The starting design was an antibody Fv set against an RNA-binding S4 domain-containing protein from the Terrabacteria group.

Target: MNDESQTIKLDQFLKWAGVVSTGGQAKLLIQTGEIKVNGATETRRGRKLLVGDCVMVQGETYRVELQ

Starting design: VH: QVQLVQSGAEVKKPGSSVKVSCEASGVTFYSYIYSWVRQAPGQGLEWMGGIATLANVINYAQKFQGRVTITADGLTSTVYMELSRLRSEDTAVYFCARNIYDDDDSGEAFSIWGQGTMVTVSA VL: DIQMTQSPSSLSASVGDRVTITCRASQSISSELNWYQQKPGKAPSLLIFSASKLASGVPSRFSGSGSGTDFTLTISSLQPEDFATYYCQQDDKLPYTFGQGTKVEIK

Co-folded model of the target and the binder:
């Protein structure tokens, strides 16, 4: 996926969607393996998310949606 | 080359509203977070709010909650900021800004700024 | 909200001087600190992001350091085009907040 694709980074998504309150919180959860993207553990805070991707945090699922 | 081009200066009466536009030139409008930052004459910078266009998620600074509305139009690659119930203290230059692109764990620094829109609120 | 306090509010310096500006956050922001330069009548421009990373096209005389709550912008040898106002800004927690600015003036 190149930078011309319509994406949002995982840490940005978590913070802007209100899943975490700070970028540091996002970093910690991601780097300690607490986040799954489409069922797989993701440890890169800069993981690029596409429309339709599902992010799971502590049993709660959040979907990237174009409005 | 990416640019943010804002609408022209406005003169408004107290109690009215203003809507400022910010048109992004480029192919990846939805990949970025757009923010509005204002600066009163001789004063510092103040973040008002922003929108993560892909997720259609909007956040406002508490000071402006209830008076500011940020929207986006992907067809025209334009972000809007509307500020209502204007007061003289709202006289400022209003900037739109877009976050930095970086491959790695960068923050959301404002790497691209619009030219600014002067809004003057006077009786 | 995270308060950002810059020091000094203004300073006078000569071309060639080493200039240091500090920024303190009211709580830890790890390395989520950015620096901007603004000249009169212009939009701000990004100098440093993530505390220490130089933005594209920014001269190497600019450097940033710090983490947690205390951050520093250094200009190793001040040039005529560096007379401007400098702002720090945190992007760790919404709402994003700026320092009050530091005006660097010619002595």
């Amino acid at each position: 996926m190149n930078d011309e694709s319509q994406t949002i980074k995982l840490d940005q998504f978590l913070k802007w969607a209100g899943v975490v309150s700070t970028g540091g919180q996002a970093k910690l959860l991601i780097q300690t393996g607490e986040i799954k993207v489409n069922g797989a553990t993701e440890t890169r805070r800069g993981r690029k998310l596409l429309v339709g991707d599902c992010v799971m945090v502590q049993g709660e699922t959040y979907r990237v949606e174009l409005q | 080359q990416v640019q943010l081009v804002q609408s022209g200066a406005e003169v408004k009466k107290p109690g009215s509203s203003v809507k400022v536009s910010c048109e992004a030139s480029g192919v990846t409008f939805y990949s970025y977070i757009y923010s509005w930052v204002r600066q009163a004459p001789g004063q510092g910078l103040e973040w008002m709010g922003g929108i993560a266009t892909l997720a259609n998620v909007i956040n406002y600074a508490q000071k402006f909650q209830g008076r500011v509305t940020i929207t986006a139009d992907g067809l025209t690659s334009t972000v809007y900021m509307e500020l209502s119930r204007l007061r003289s203290e709202d006289t400022a230059v209003y900037f739109c800004a877009r976050n930095i692109y970086d491959d790695d764990d960068s923050g959301e620094a404002f790497s691209i700024w619009g030219q600014g829109t002067m809004v003057t609120v006077s009786a | 909200d995270i308060q950002m306090t810059q020091s000094p509010s203004s300073l006078s310096a000569s071309v060639g001087d080493r200039v240091t500006i500090t920024c303190r956050a009211s709580q830890s922001i790890s390395s989520e600190l950015n620096w901007y330069q603004q000249k009169p009548g212009k939009a701000p421009s990004l100098l440093i992001f993530s505390a220490s990373k130089l933005a594209s096209g920014v001269p190497s005389r600019f450097s940033g350091s710090g983490s947690g709550t205390d951050f520093t912008l250094t200009i190793s040898s001040l040039q005529p085009e560096d007379f401007a106002t400098y702002y720090c800004q945190q992007d760790d927690k919404l709402p994003y907040t700026f320092g009050q600015g530091t005006k660097v003036e010619i002595k």

Numbering is sequential along each chain, and residues labelled heavy or light belong to the antibody. All structures and effects come from a predictive model's assessment of the interface, not from measurement.

Heavy Ile33, Ala52, Val57 and Asn59, with light Leu94 and Tyr96, surrounded target Trp16. Heavy Leu54 lay against target Ile8, Val51 and Val64. Heavy Glu108 formed a salt bridge with target Lys15, while heavy Asp105 and light Glu32 paired with target Arg45. Each mutant was built from, and compared with, the best design so far, called the baseline.

## Mutant 1: heavy 101, light 93

Heavy p.Tyr101Asp with light p.Lys93Val was computed to be unfavorable. Heavy Tyr101 had hydrogen-bonded to target Lys48, whereas the shorter aspartate made no steady contact despite its complementary charge. Light Val93 still touched target Thr22. Lost reach may have mattered, but neither replacement was tested alone.

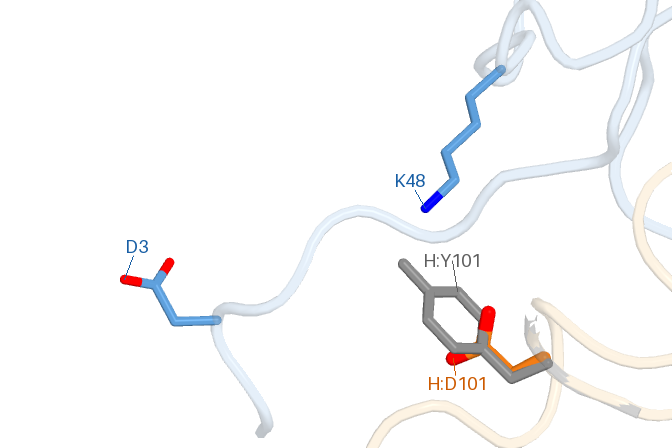
Heavy p.Tyr101Asp with target Asp3 and Lys48, showing the old side chain in gray, the new one in orange and target residues in blue. The close-ups each come from a single predicted structure, whose polar contacts are dashed; the discussion ignores those that don't recur across predictions.

## Mutant 2: heavy 28 and 106

The predicted effect of heavy p.Thr28Asn with p.Ser106Thr was positive. Both original residues had only grazed the target. Heavy Asn28 now rested against target Gln6. Heavy Thr106 fitted against target Lys9, Asp11 and Arg45, hydrogen-bonding to Asp11 and, through its backbone, to Gln12. Threonine keeps a hydroxyl while adding a methyl, which plausibly filled space in this polar patch. Both replacements entered the baseline.

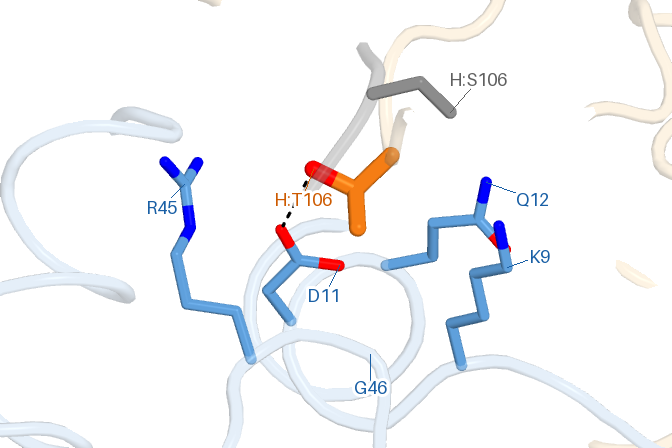
Heavy p.Ser106Thr with target Lys9, Asp11, Gln12, Arg45 and Gly46.

## Mutant 3: heavy 51

Heavy p.Ile51Thr was computed to be about neutral and was not retained. Threonine turned a marginal contact into a hydrogen bond with target Gln67, but heavy Leu54 lost a backbone bond to target Leu66 and heavy Asn28 left target Gln6. Gains and losses may have cancelled.

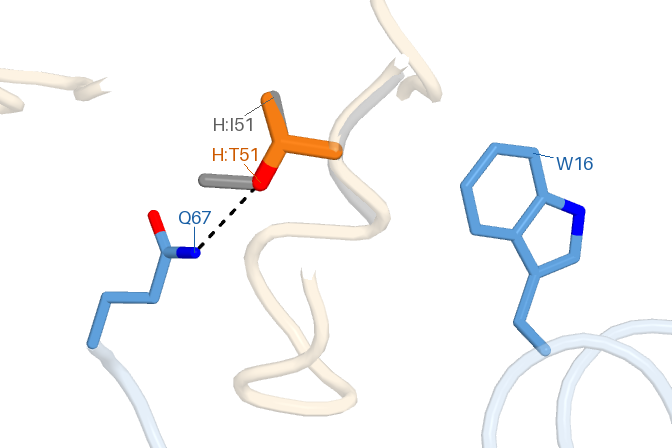
Heavy p.Ile51Thr with target Trp16 and Gln67.

## Mutant 4: heavy 54, light 94

Combining heavy p.Leu54Val and light p.Leu94Arg had a strongly negative predicted effect. Heavy Val54 no longer reached target Val51 or Val64, and lacked the backbone bond to Leu66. Light Arg94 traded contact with target Trp16 for a hydrogen bond to the Lys15 backbone. Each replacement gave up nonpolar contact, so either could have been costly.

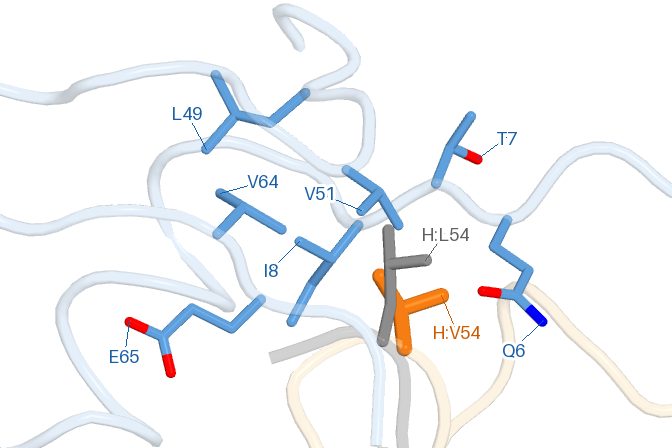
Heavy p.Leu54Val with target Gln6, Thr7, Ile8, Val51 and Val64.

## Mutant 5: heavy 55

On its own, heavy p.Ala55Val was computed to be favorable. Alanine had touched target Phe13, and valine extended that contact to Val64, although heavy Leu54 let go of target Val64 and Leu66. The larger side chain probably filled this hydrophobic patch better. This mutant became the baseline.

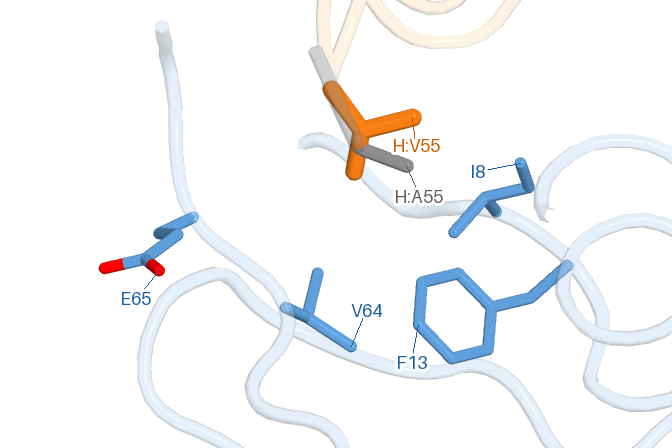
Heavy p.Ala55Val with target Ile8, Phe13, Val64 and Glu65.

## Mutant 6: heavy 30 and 55

For heavy p.Tyr30Leu with p.Val55Ser, the predicted effect was strongly negative. Heavy Leu30 preserved the tyrosine's contacts with target Gln6. Heavy Ser55, small and polar, lost target Phe13 and Val64 and only skimmed the surface. That made serine the likelier cause, though it was not isolated.

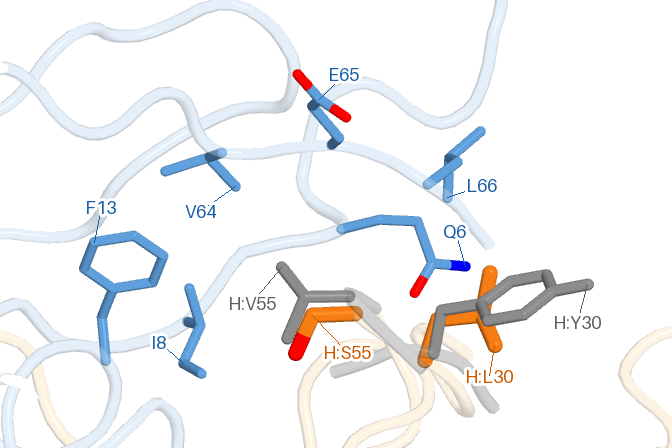
Heavy p.Val55Ser and p.Tyr30Leu with target Gln6, Phe13, Val64 and Leu66.

## Mutant 7: heavy 54, light 92

Heavy p.Leu54Ile together with light p.Asp92Leu was computed to be highly unfavorable. Heavy Ile54 stayed on the hydrophobic patch, exchanging target Gln6 for Val64. Light Leu92 kept a backbone bond to target Gly23 but could not replace the aspartate's side-chain bonds to the Gly23 and Gly24 backbone. These glycines begin a helix, where exposed amide groups suit a carboxylate. Losing that pairing may have hurt, as may the altered branching at heavy 54.

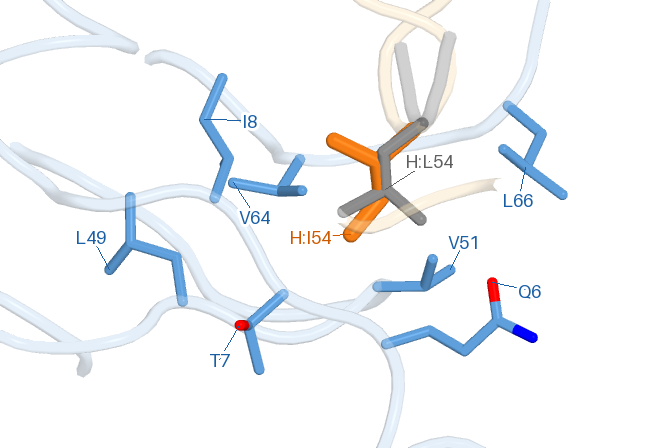
Heavy p.Leu54Ile with target Gln6, Thr7, Ile8, Val51 and Val64.

## Mutant 8: heavy 30 and 57

Heavy p.Tyr30Arg with p.Val57Ile had a positive predicted effect. Heavy Arg30 retained the contacts with target Gln6 and added a salt bridge to Asp3. Heavy Ile57, one carbon larger than valine, reached target Ala17 as well as Trp16. Both thus extended contact without giving any up, and either may have helped. The pair was carried forward.

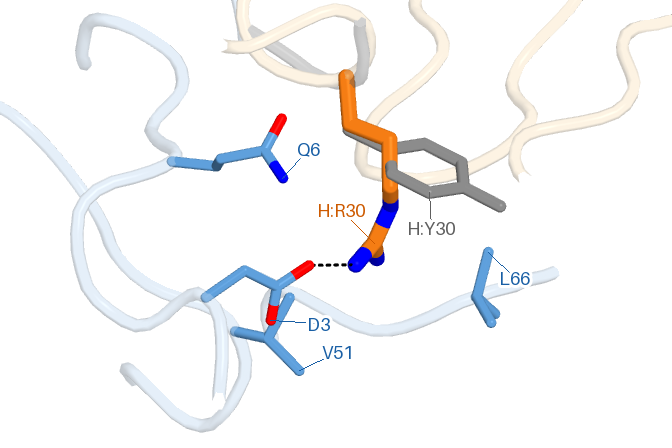
Heavy p.Tyr30Arg with target Asp3, Gln6, Val51 and Leu66.

## Mutant 9: heavy 103

The predicted effect of heavy p.Asp103Glu was negligible, and aspartate stayed. Both acids formed a salt bridge with target Lys48, whose flexible side chain could presumably accommodate either length.

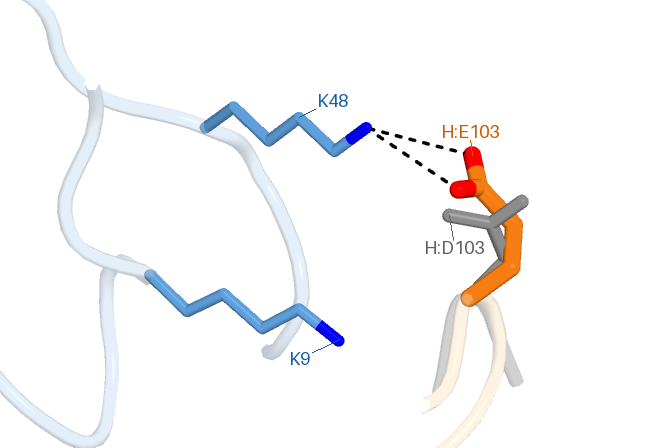
Heavy p.Asp103Glu with target Lys9 and Lys48.

## Mutant 10: heavy 33 and 52

Heavy p.Ile33Leu plus p.Ala52Ile was computed to be unfavorable. Heavy Leu33 kept target Trp16 but lost Gln12, while heavy Ile52 spread from target Trp16 onto Ile8 and Gln12. Heavy Ser31 and Thr106 lost backbone bonds to target Gln6 and Gln12, respectively. The added bulk may have displaced neighboring loops.

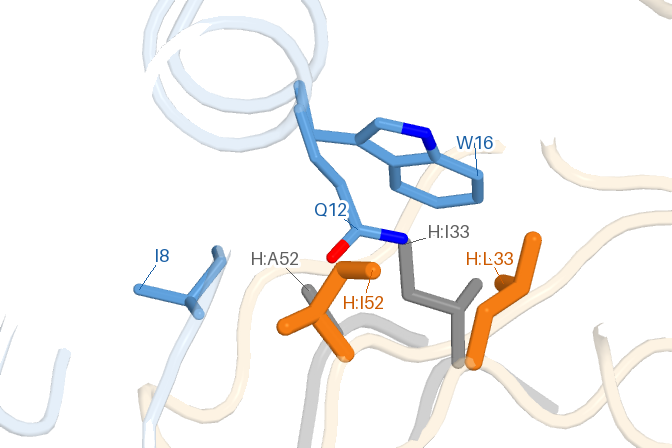
Heavy p.Ala52Ile and p.Ile33Leu with target Ile8, Gln12 and Trp16.

## Mutant 11: heavy 55 and 105

With heavy p.Val55Asn and p.Asp105Leu, the predicted effect was sharply negative. In this baseline, heavy Val55 lay against target Val64 and Glu65 and shared a backbone bond with Gln67. Asparagine kept only the Glu65 contact. Heavy Leu105 preserved the backbone bond to target Lys9 but removed an acid from a basic neighborhood. A polar residue again seemed ill suited to heavy 55, though the lost charge could have contributed.

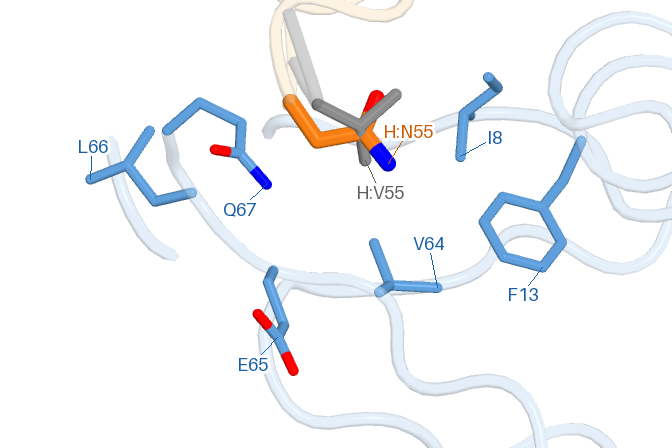
Heavy p.Val55Asn with target Val64, Glu65, Leu66 and Gln67.

## Mutant 12: heavy 56

Heavy p.Asn56Asp made essentially no predicted difference and was set aside. Asparagine had brushed target Leu66 and Gln67, and aspartate settled closer to Leu66. The new charge found no partner, which may explain the indifference.

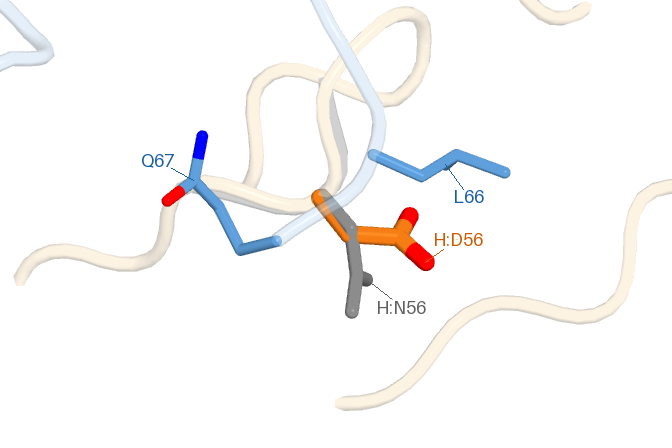
Heavy p.Asn56Asp with target Leu66 and Gln67.

## Mutant 13: heavy 99 and 101

Pairing heavy p.Asn99Asp with p.Tyr101Asp was computed to be roughly neutral, leaving the baseline unchanged. Heavy Asp99 gained a hydrogen bond to target Gln12, while heavy Thr106 lost its own bond to that residue and its side-chain contact with target Lys9. Unlike in mutant 1, heavy Tyr101 was already only grazing target Lys48, so there was perhaps little for aspartate to lose.

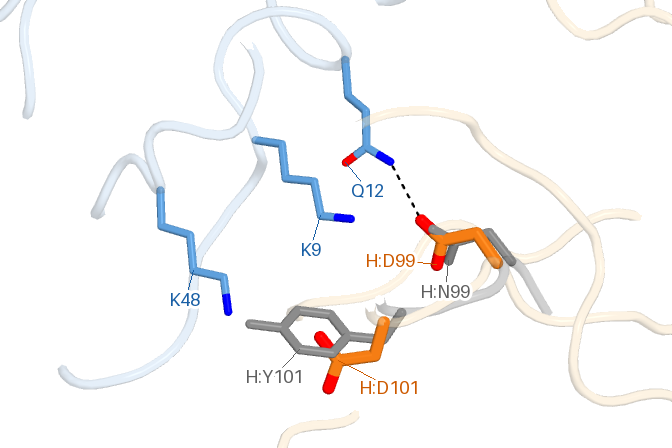
Heavy p.Asn99Asp and p.Tyr101Asp with target Lys9, Gln12 and Lys48.

## Mutant 14: heavy 59 and 99

A negative effect was predicted for heavy p.Asn59Leu with p.Asn99Gln. Heavy Leu59 still touched target Trp16 but lacked the amide that had hydrogen-bonded to its backbone. Heavy Gln99 remained marginal to target Gln12. The lost bond was a plausible cause, although heavy Thr106 and Glu108 also shed contacts.

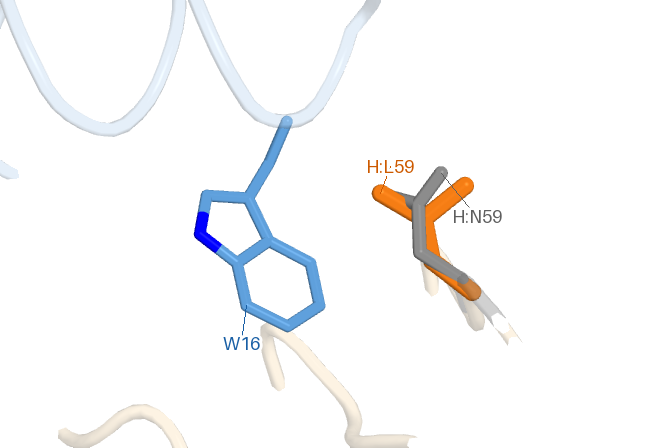
Heavy p.Asn59Leu with target Trp16.

## Mutant 15: heavy 51 and 52

Heavy p.Ile51Thr with p.Ala52Asp was computed to be very unfavorable. Heavy 51 remained peripheral, but heavy Asp52 lost alanine's contact with target Trp16 and lay against Ile8. Heavy Arg30 and Ser31 lost backbone bonds to target Gln6. Since the threonine alone had been neutral in an earlier baseline, a charge placed among nonpolar groups was the probable cause.

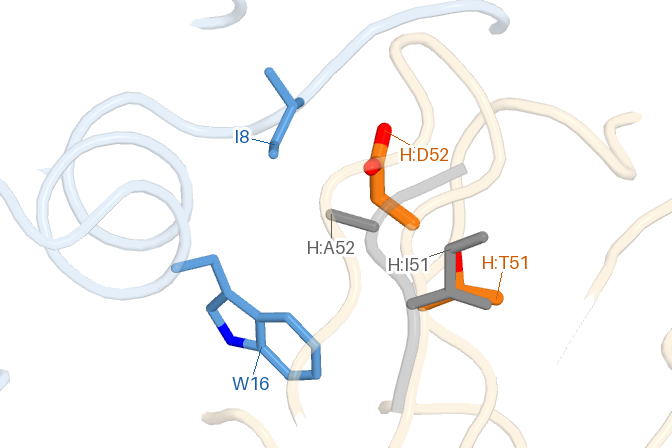
Heavy p.Ala52Asp and p.Ile51Thr with target Ile8 and Trp16.

## Mutant 16: light 92

Light p.Asp92Glu had little predicted effect and was not adopted. Glutamate lost the side-chain bond to target Gly23 but kept the one to Gly24, suggesting that either acid could cap this helix. Light Glu32 lost its salt bridge with target Arg45 at no evident cost.

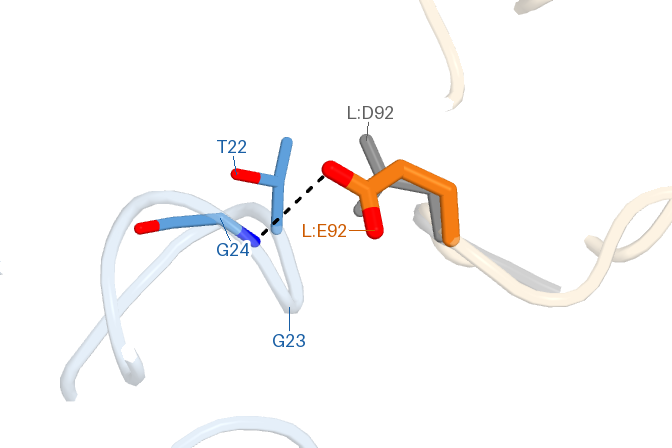
Light p.Asp92Glu with target Thr22, Gly23 and Gly24.

## Mutant 17: heavy 107

Heavy p.Gly107Ser was computed to be about neutral, so glycine remained. Both residues made only glancing contact with target Gln12. Contacts around target Lys15 and Trp16 shifted, apparently without net consequence.

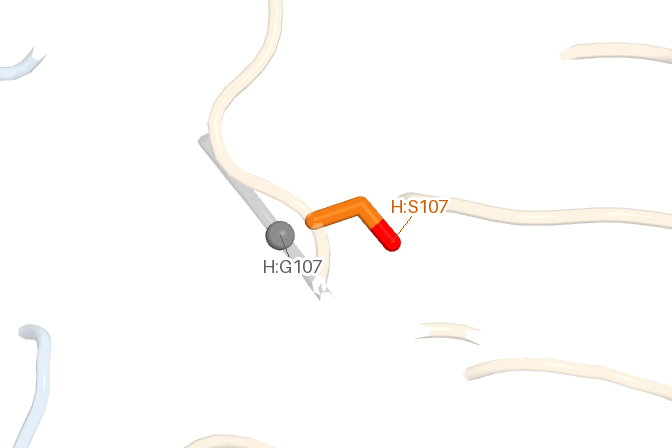
Heavy p.Gly107Ser, with no target residue close enough to be drawn.

## The resulting design and the target's preferences

The best design was mutant 8, carrying heavy p.Thr28Asn, p.Tyr30Arg, p.Ala55Val, p.Val57Ile and p.Ser106Thr. It was computed to be far more favorable than the start, with a confidently predicted interface, although heavy Asn28 no longer made a steady contact.

Final design: VH: QVQLVQSGAEVKKPGSSVKVSCEASGVNFRSYIYSWVRQAPGQGLEWMGGIATLVNIINYAQKFQGRVTITADGLTSTVYMELSRLRSEDTAVYFCARNIYDDDDTGEAFSIWGQGTMVTVSA VL: DIQMTQSPSSLSASVGDRVTITCRASQSISSELNWYQQKPGKAPSLLIFSASKLASGVPSRFSGSGSGTDFTLTISSLQPEDFATYYCQQDDKLPYTFGQGTKVEIK

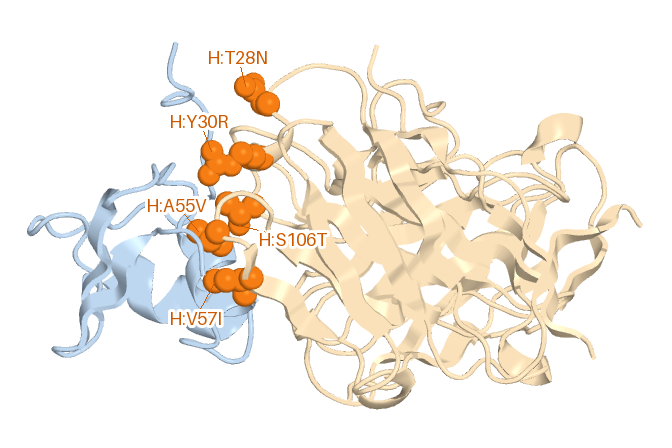
The final complex, with the target in pale blue, the binder in pale orange and side chains differing from the start as orange spheres.

The predictions favored close nonpolar contact around target Trp16 and the patch including Ile8, Val51 and Val64. This meant leucine at heavy 54 and light 94, valine at heavy 55, isoleucine at heavy 33 and 57, and a small alanine at heavy 52.

Around that core, they favored polar groups with definite partners: heavy Arg30 for target Asp3, heavy Asn59 for the target Trp16 backbone, and heavy Thr106 for target Asp11 and Arg45. Either acid served at heavy 103 for target Lys48 and at light 92 for the helix beginning at target Gly23. Heavy Glu108 paired with target Lys15 but was never varied.

The changes to avoid, inferred mostly from paired replacements, were polar residues at heavy 55, bulk or charge at heavy 52, beta-branched residues at heavy 54, arginine at light 94, and loss of side-chain hydrogen bonding at heavy 59 or light 92.